# Editing a nanobody against a Lachnospiraceae acyltransferase

The target was an acyltransferase from Lachnospiraceae, possibly a single domain of it: MENAAYISPKCFFGSNKMHFGKGTFINYASFFDGSADIWIGGNCNIGMDCRFITGTHLIEDPSRRAGRYIAEPINIGNGCWIGAGVTILPGVTIGDGTVIGAGAVVTSNCENNSIYAGVPAKLIRRID

The starting nanobody, numbered sequentially along its chain: EVQLVESGGGLVQAGGSLRLSCVASGITIEDKIMAWYRQPPGNERDWVATIYEDESSAADSVKGRFTVSRDNAKNTLYLQMNSLEPEDTATYYCWDASNGIWGQGTLVTVSS

Backbone model:
Amino acid sequence: MENAAYISPKCFFGSNKMHFGKGTFINYASFFDGSADIWIGGNCNIGMDCRFITGTHLIEDPSRRAGRYIAEPINIGNGCWIGAGVTILPGVTIGDGTVIGAGAVVTSNCENNSIYAGVPAKLIRRID
Amino acid sequence: EVQLVESGGGLVQAGGSLRLSCVASGITIEDKIMAWYRQPPGNERDWVATIYEDESSAADSVKGRFTVSRDNAKNTLYLQMNSLEPEDTATYYCWDASNGIWGQGTLVTVSS
Repeated sequence: MENAAYISPKCFFGSNKMHFGKGTFINYASFFDGSADIWIGGNCNIGMDCRFITGTHLIEDPSRRAGRYIAEPINIGNGCWIGAGVTILPGVTIGDGTVIGAGAVVTSNCENNSIYAGVPAKLIRRID
Repeated sequence: EVQLVESGGGLVQAGGSLRLSCVASGITIEDKIMAWYRQPPGNERDWVATIYEDESSAADSVKGRFTVSRDNAKNTLYLQMNSLEPEDTATYYCWDASNGIWGQGTLVTVSS
């Protein structure tokens, strides 16, 4: 691959289902759950200590709330800036050019060309 | 305006094949993460397959039977579905990760 992604030390990759686009930079100590595929487009900046979680459980019987295991992929578009310490939950899609503020927990899809922040992450404003 | 229009769904016997098409307008899909999802009747939408640049992947439940591909000149995403099973019955959606855009879906019904 031309202009392959750069991956800083101490990152954990749970499987070979990680797909990073050209020019993407992944900073230290990020965790990539291997339960389903993680797609990150080109020219993204991923901050340190991020967690990409693709596996979860259905909430089931009170005797064991973590029920049937399920996995859903994560998709991050081109040109995104993911702040340090961000957690992204299974099945989340982040559109091109979106910024996620440091420490956010992204529980649902994020529109393109926008800034999201907080726990849970919410739209702060559109960029254009 | 970004639009995705799926076609190619229909009724097919178990063991059969279908090819779904998704024509995009308002964007060029060549550099986009594009995917197929499906929603079985009464259930949530499930991931089927994703393609980005020269890489693709499919869900374990369809691996080896379904293949995602694209024709950049026609700005069209494809899903080739072989060895269809009744469990594959669903509305299939084309999805553009970059813009967060879904198509309207095309229904596939697999009879035994």

All structures and binding outcomes here were predicted by computer, not measured.

## 1. Y52W

The binder's Y52, in CDR2, rested against target residues G21, W39 and G41, and hydrogen-bonded to N78 and the backbone of G42. With tryptophan in its place, the variant scored below the starting design, which remained the incumbent. No reliable binding pose emerged. Tryptophan lacks tyrosine's hydroxyl, and its double ring may have been too bulky for the site.

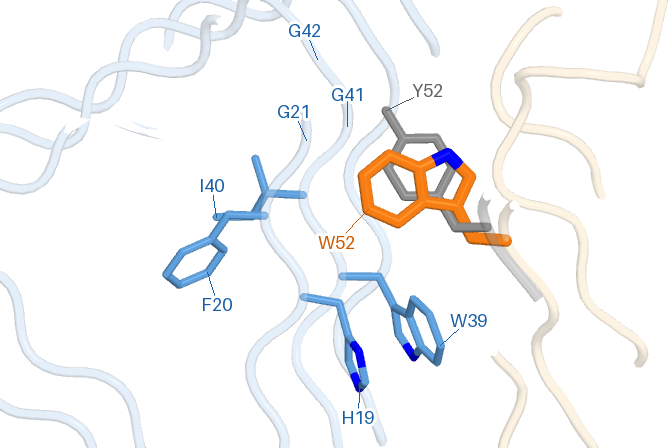
Y52W near target H19, G21, W39 and G41, with the old side chain in gray, the new one in orange and target residues in blue. These views use one predicted model apiece and draw its polar contacts as dashes; the discussion ignores those that don't recur across predictions.

## 2. Y52L

Leucine was next to replace Y52, removing both the ring that lay on the target and its hydrogen-bonding hydroxyl. The predicted effect was strongly positive, and this variant became the incumbent.

L52 nestled against the target's H19, W39 and G41. Nearby, the binder's E53 gained a hydrogen bond to the backbone of target K22, while its E55 stopped leaning on target W39. A compact hydrophobic side chain probably fitted better, letting CDR2 settle in a way that outweighed the lost tyrosine bonds.

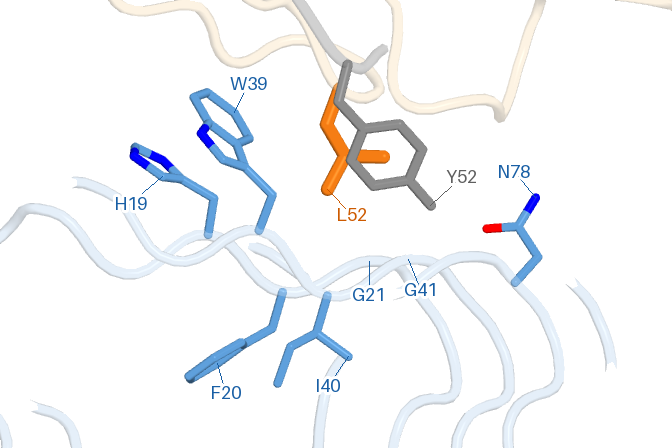
Y52L beside target H19, W39, G41 and N78.

## 3. S98I

In CDR3, S98 sat snugly against target D96, with a backbone-to-backbone hydrogen bond and a further hydrogen bond to that residue. The isoleucine variant scored far below the incumbent and could not be placed on the target with confidence. Isoleucine likely crowded this close contact, and it has no hydroxyl to offer an aspartate.

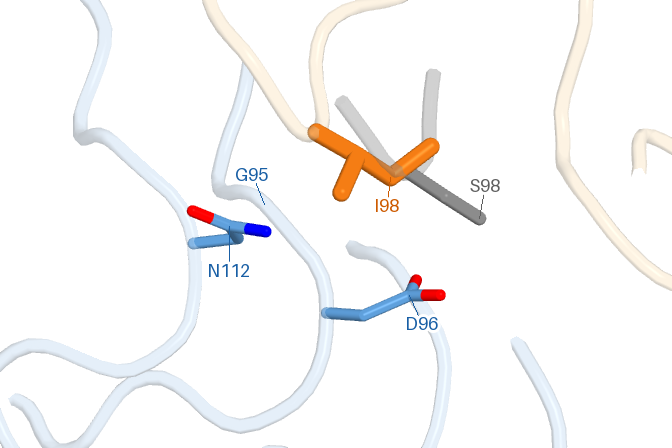
S98I with target G95, D96 and N112.

## 4. I33V

This edit trimmed a carbon from I33, a CDR1 residue that lay against target W39. Its predicted effect was negative.

V33 only grazed W39 and the surrounding target surface. The binder's Y37 and T50 picked up hydrogen bonds to target N75, and its E55 returned to W39, but S98 lost its backbone bond to target D96. The shorter side chain seems to have underfilled its space and let the binder shift.

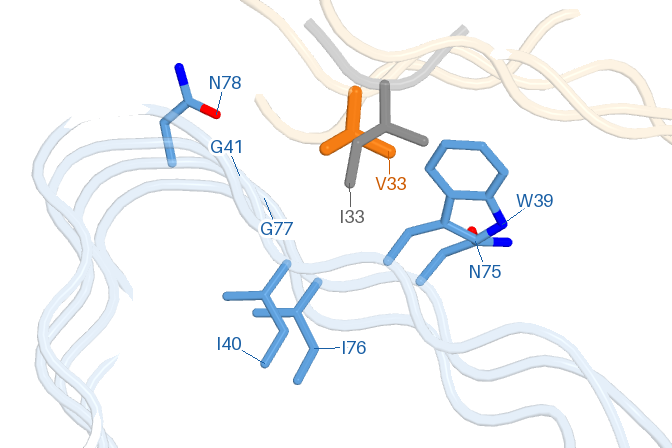
I33V among target W39, I40, G41 and N75 through N78.

## 5. I33F

Phenylalanine put a larger, aromatic side chain where I33 met target W39. This variant scored well below the incumbent, with no dependable pose. The rigid ring probably did not fit. Together with the valine result, this suggested a space closely matched to isoleucine.

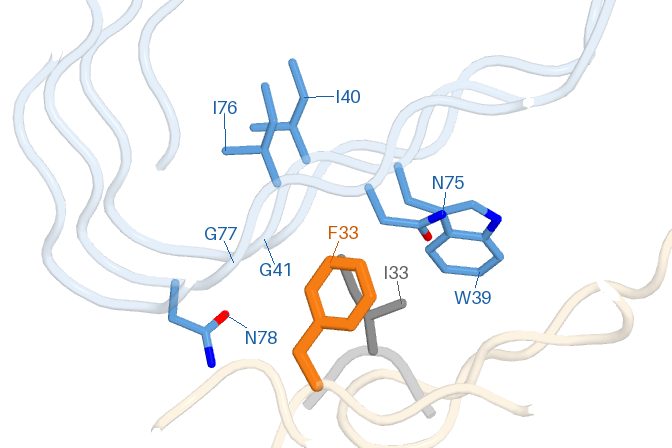
Target W39, I40, G41 and N75 through N78 around I33F.

## 6. W95P

W95, at the base of CDR3, covered the target's N75 and T93. Exchanging it for proline had a negative predicted effect.

P95 made no lasting contact with the target. The binder's I33 reached target I40, but L52 came away from target G41 and S98 no longer nestled against target D96. Losing the broad ring plausibly cost contact area, and proline may also have altered the loop's path.

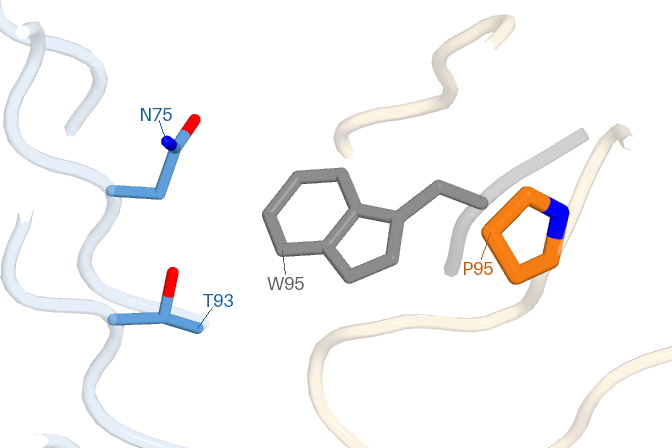
W95P alongside target N75 and T93.

## 7. K32L

In the incumbent, K32 of CDR1 formed a salt bridge with target D96. Leucine there scored far below lysine, and the complex had no trustworthy pose. A neutral hydrocarbon cannot pair with a carboxylate, so the charge pair was probably an important anchor.

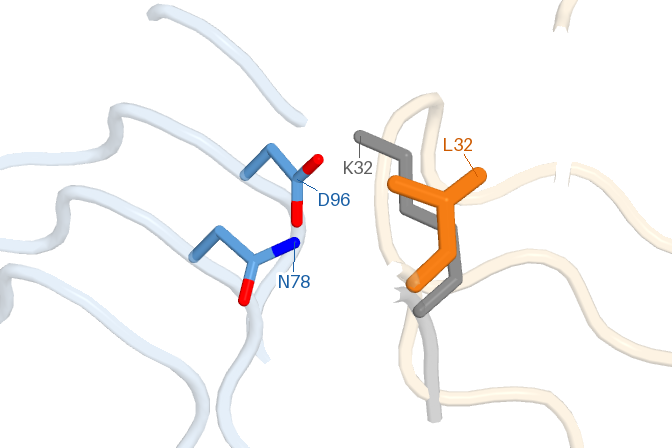
K32L with target N78 and D96.

## 8. S98R

Arginine brought a positive charge to the spot where S98 hydrogen-bonded to the acidic target residue D96. The predicted effect was strongly negative, and no convincing pose was found. Opposite charges help only if the side chain has room, and arginine was likely too long for a place where the backbones met.

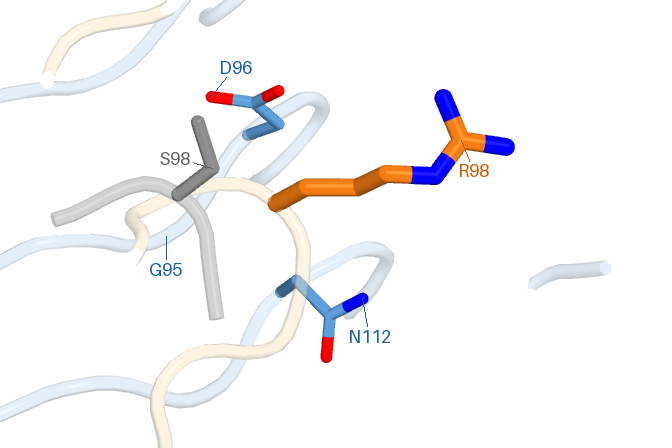
S98R near target G95, D96 and N112.

## 9. T50D

T50 in CDR2 pressed against target W39. The aspartate variant scored much lower than the incumbent and yielded no reliable pose. Threonine has a methyl group that can lie against an aromatic ring, whereas aspartate would probably have had to bury a negative charge there, at a high cost in lost hydration.

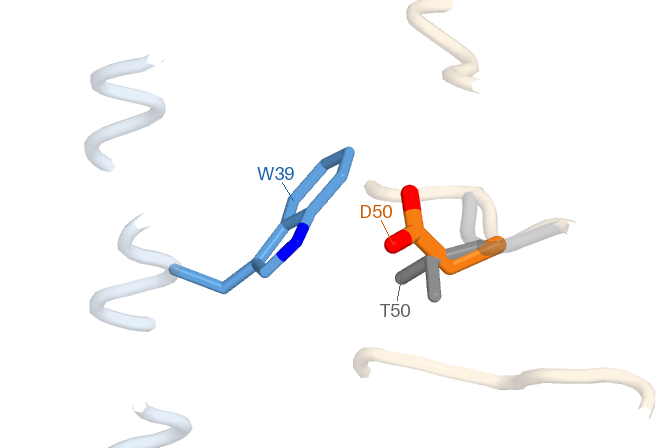
T50D, laid onto the earlier design's pose, next to target W39.

## 10. D31H

The CDR1 residue D31 used its backbone to hydrogen-bond to target N78. With histidine substituted, the design scored below the incumbent.

H31 kept that bond, but in CDR2, L52 lost touch with target G41 and E53 lost its bond to the backbone of target K22. The ring, or the missing charge, may have nudged the neighbouring loop, though the local contacts did not show how.

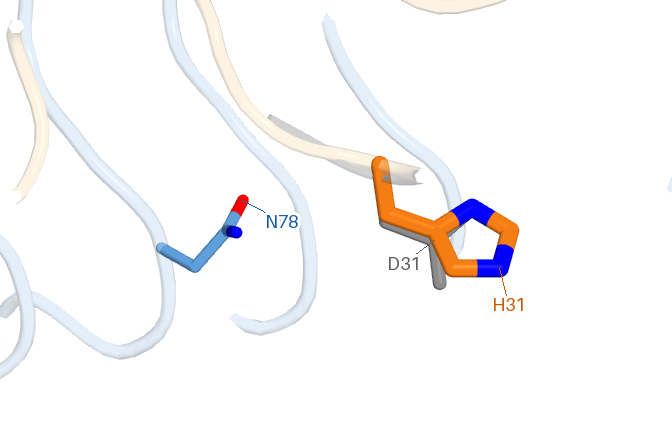
D31H beside target N78.

## 11. D54A

D54, in CDR2, had no persistent contact with the target. Changing it to alanine left the prediction essentially unchanged, and the incumbent stayed. A54 made no lasting contact either, so this side chain apparently contributed little to the interface.

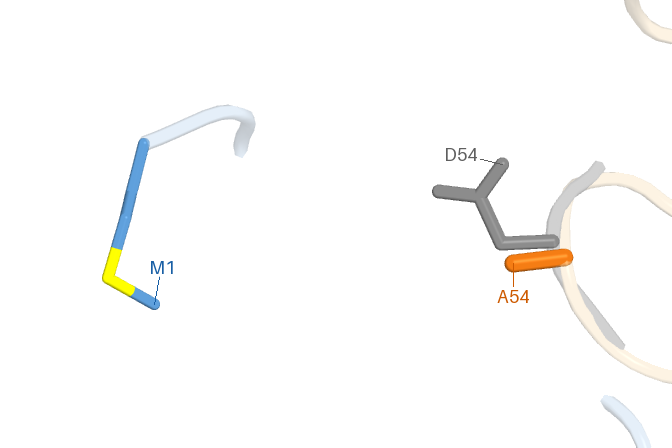
D54A shown with target M1.

## 12. L52N

Asparagine, similar to leucine in size but polar, replaced L52 where it touched the target's H19, W39 and G41. The predicted effect was sharply negative, and the binder's placement became uncertain. Size alone was evidently not enough. Across the residues tried here, the site seemed to prefer a side chain both compact and hydrophobic.

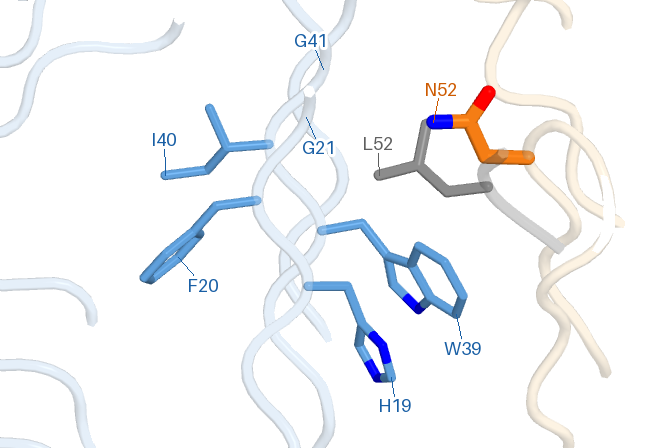
L52N amid target H19, F20, G21, W39, I40 and G41.

## 13. E55Q

E55 in CDR2 hydrogen-bonded to target H19, and glutamine kept its shape while removing its charge. The variant scored above the incumbent and took its place, carrying Y52L and E55Q forward.

Q55 lay against H19 and hydrogen-bonded to the backbone of target F20. An amide can donate a hydrogen bond as well as accept one, which glutamate ordinarily cannot, and that likely suited the backbone of this target strand.

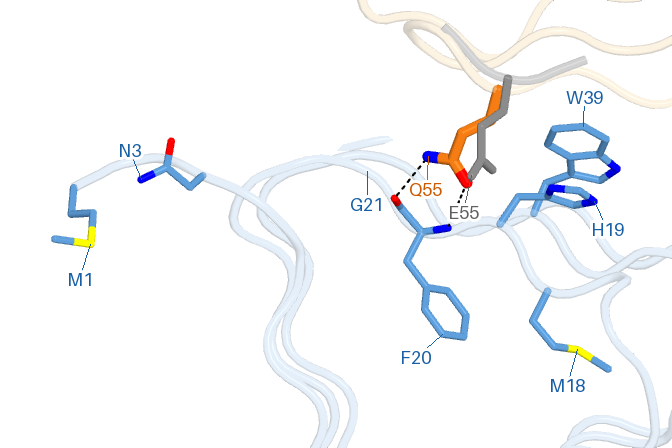
E55Q near target M18, H19, F20, G21 and W39.

## 14. S98L

This variant put leucine in place of S98, the serine hydrogen-bonded to target D96. It scored far below the incumbent.

L98 lay against the target's N75 and G77 instead of D96, and the binder's W95 lost its hold on target N75 and T93. The larger side chain appears to have moved elsewhere and displaced part of CDR3, giving up established contacts to make its own.

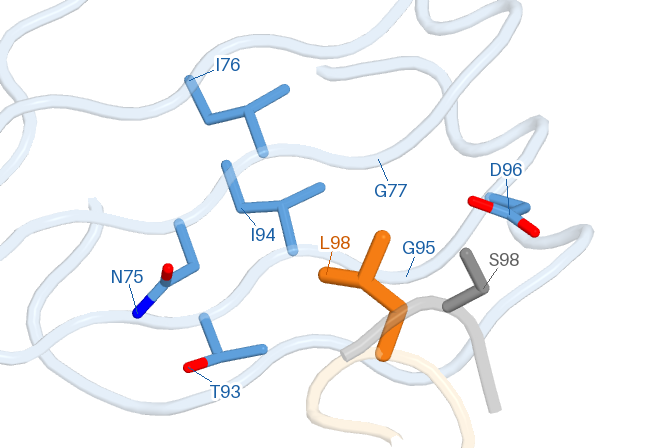
S98L with target N75, G77, T93 and D96.

## 15. D31E

Glutamate lengthened D31, whose backbone bonded to target N78, without changing its charge. The predicted effect was neutral, so the edit was not kept. E31 made the same backbone bond. Given the histidine result, the position seemed to accept either acidic residue, though not just any side chain.

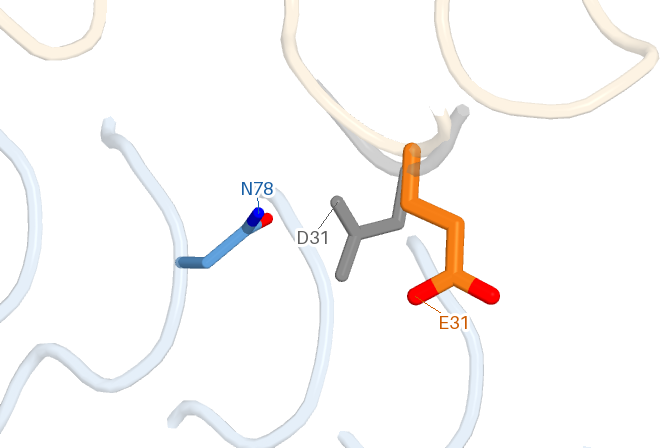
Target N78 next to D31E.

## 16. G100L

G100 in CDR3 had no side chain and no regular contact with the target. Adding leucine had a positive predicted effect, and the new incumbent carried Y52L, E55Q and G100L.

L100 spread across the target's T93, N109, C110 and E111. The binder's I33 and A97 now touched target N75 as W95 left it, and framework residue W47 rested on target P73. Leucine probably covered a patch that glycine had left vacant, extending the interface.

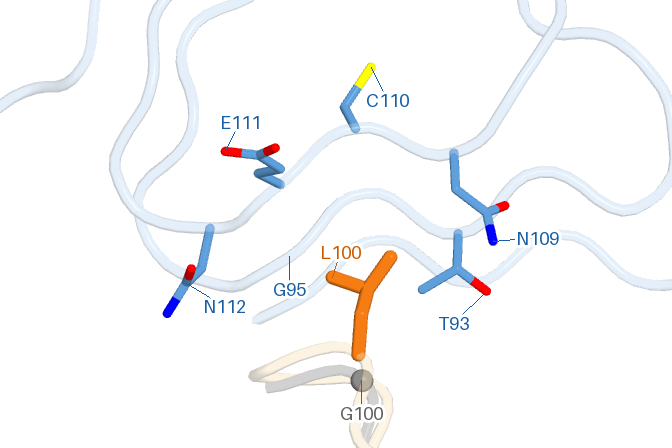
G100L with target T93 and N109 through N112.

## 17. S98Q

Glutamine offered a longer polar side chain in place of S98 and its close, hydrogen-bonded fit to target D96. The result scored far below the incumbent.

Q98 still touched D96, but the hydrogen bonds were gone. The binder's A97 left target N75, and L100 pulled away from target N109 and C110. Hydrophobic, charged and polar replacements had all fared badly, and all were larger than serine, which pointed to limited room as the likely cause.

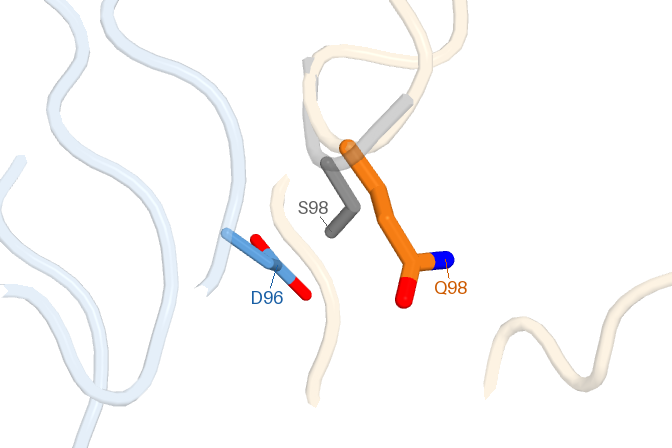
S98Q and target D96.

## 18. L100F

Phenylalanine enlarged the side chain at L100, which covered the target's T93, N109, C110 and E111. The predicted effect was negative.

F100 kept those partners and added target G95, but the binder's W47 lost contact with target P73. The ring may have tilted the binder, so that extra contact in one place came at a price in another.

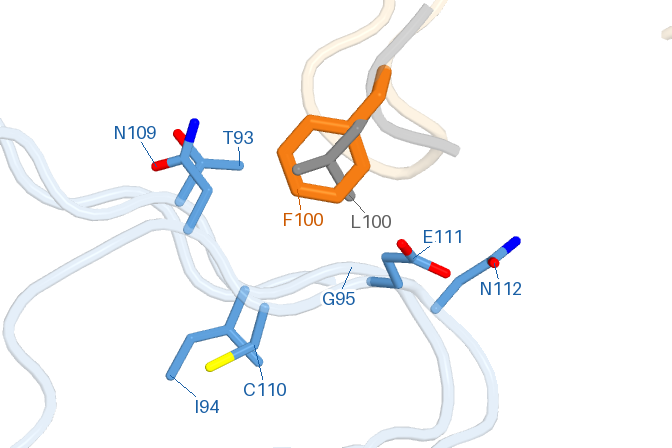
L100F near target T93, G95, N109, C110 and E111.

## 19. L100D

Aspartate placed a short, charged side chain where L100 lay over the target's T93 and N109 through E111. This variant scored below the incumbent.

D100 merely brushed N109. The binder's W95 regained target N75, but A97 lost that contact and W47 left target P73. Aspartate likely offered too little nonpolar surface, and the target's acidic E111 may have repelled it.

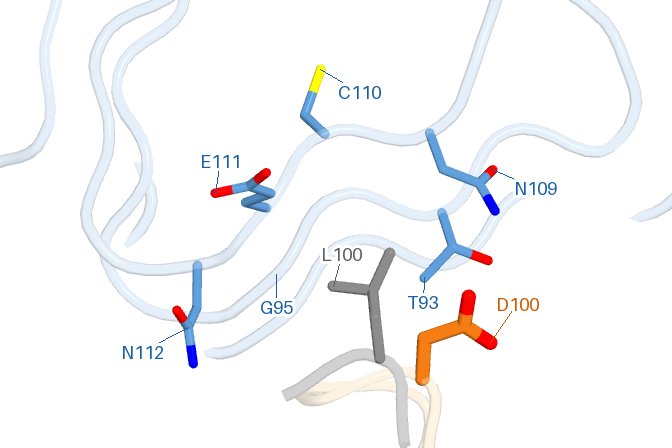
L100D with target T93 and N109 through N112.

## What this target wants

The best design combined Y52L, E55Q and G100L. It scored far above the starting nanobody, and its interface was predicted with confidence.

Its sequence was: EVQLVESGGGLVQAGGSLRLSCVASGITIEDKIMAWYRQPPGNERDWVATILEDQSSAADSVKGRFTVSRDNAKNTLYLQMNSLEPEDTATYYCWDASNLIWGQGTLVTVSS

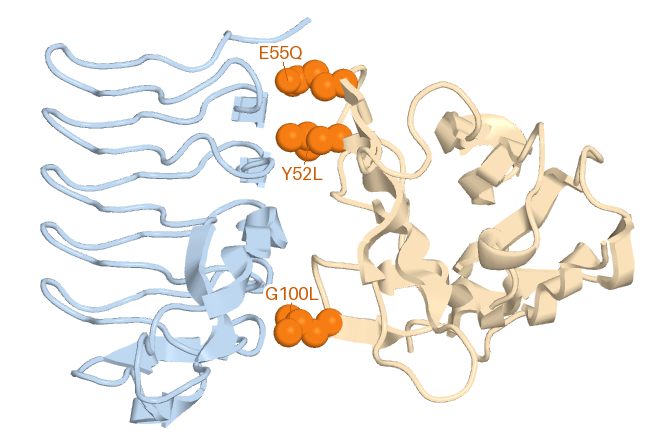
The final complex, with the target in pale blue, the binder in pale orange and the side chains that differ from the start as orange spheres.

Around target W39, the predictions favored closely fitted, uncharged side chains on the binder: isoleucine at 33, threonine at 50 and leucine at 52. At the edge of that patch, binder position 55 did better with a neutral amide that could reach the backbone of target F20.

Target D96 was the other apparent anchor. There the predictions favored a lysine at binder position 32 for the salt bridge and a small serine at 98 for close hydrogen bonding. Beside it, they favored tryptophan at binder position 95 over target T93, and a medium-sized hydrophobic residue at 100 over target T93 and N109 through E111.

Binder position 54 tolerated alanine, and 31 took either acidic residue but did worse with histidine. In the final model, the binder's W47, E53, S57 and N99 also met the target, at P73, K22, D37 and N112 respectively, but were never varied.

On the binder, the predictions argued against aromatic rings at 33, 52 and 100, a shorter side chain at 33, asparagine at 52, aspartate at 50 or 100, proline at 95 and loss of the charge at 32. Most consistently, they argued against enlarging the serine at 98.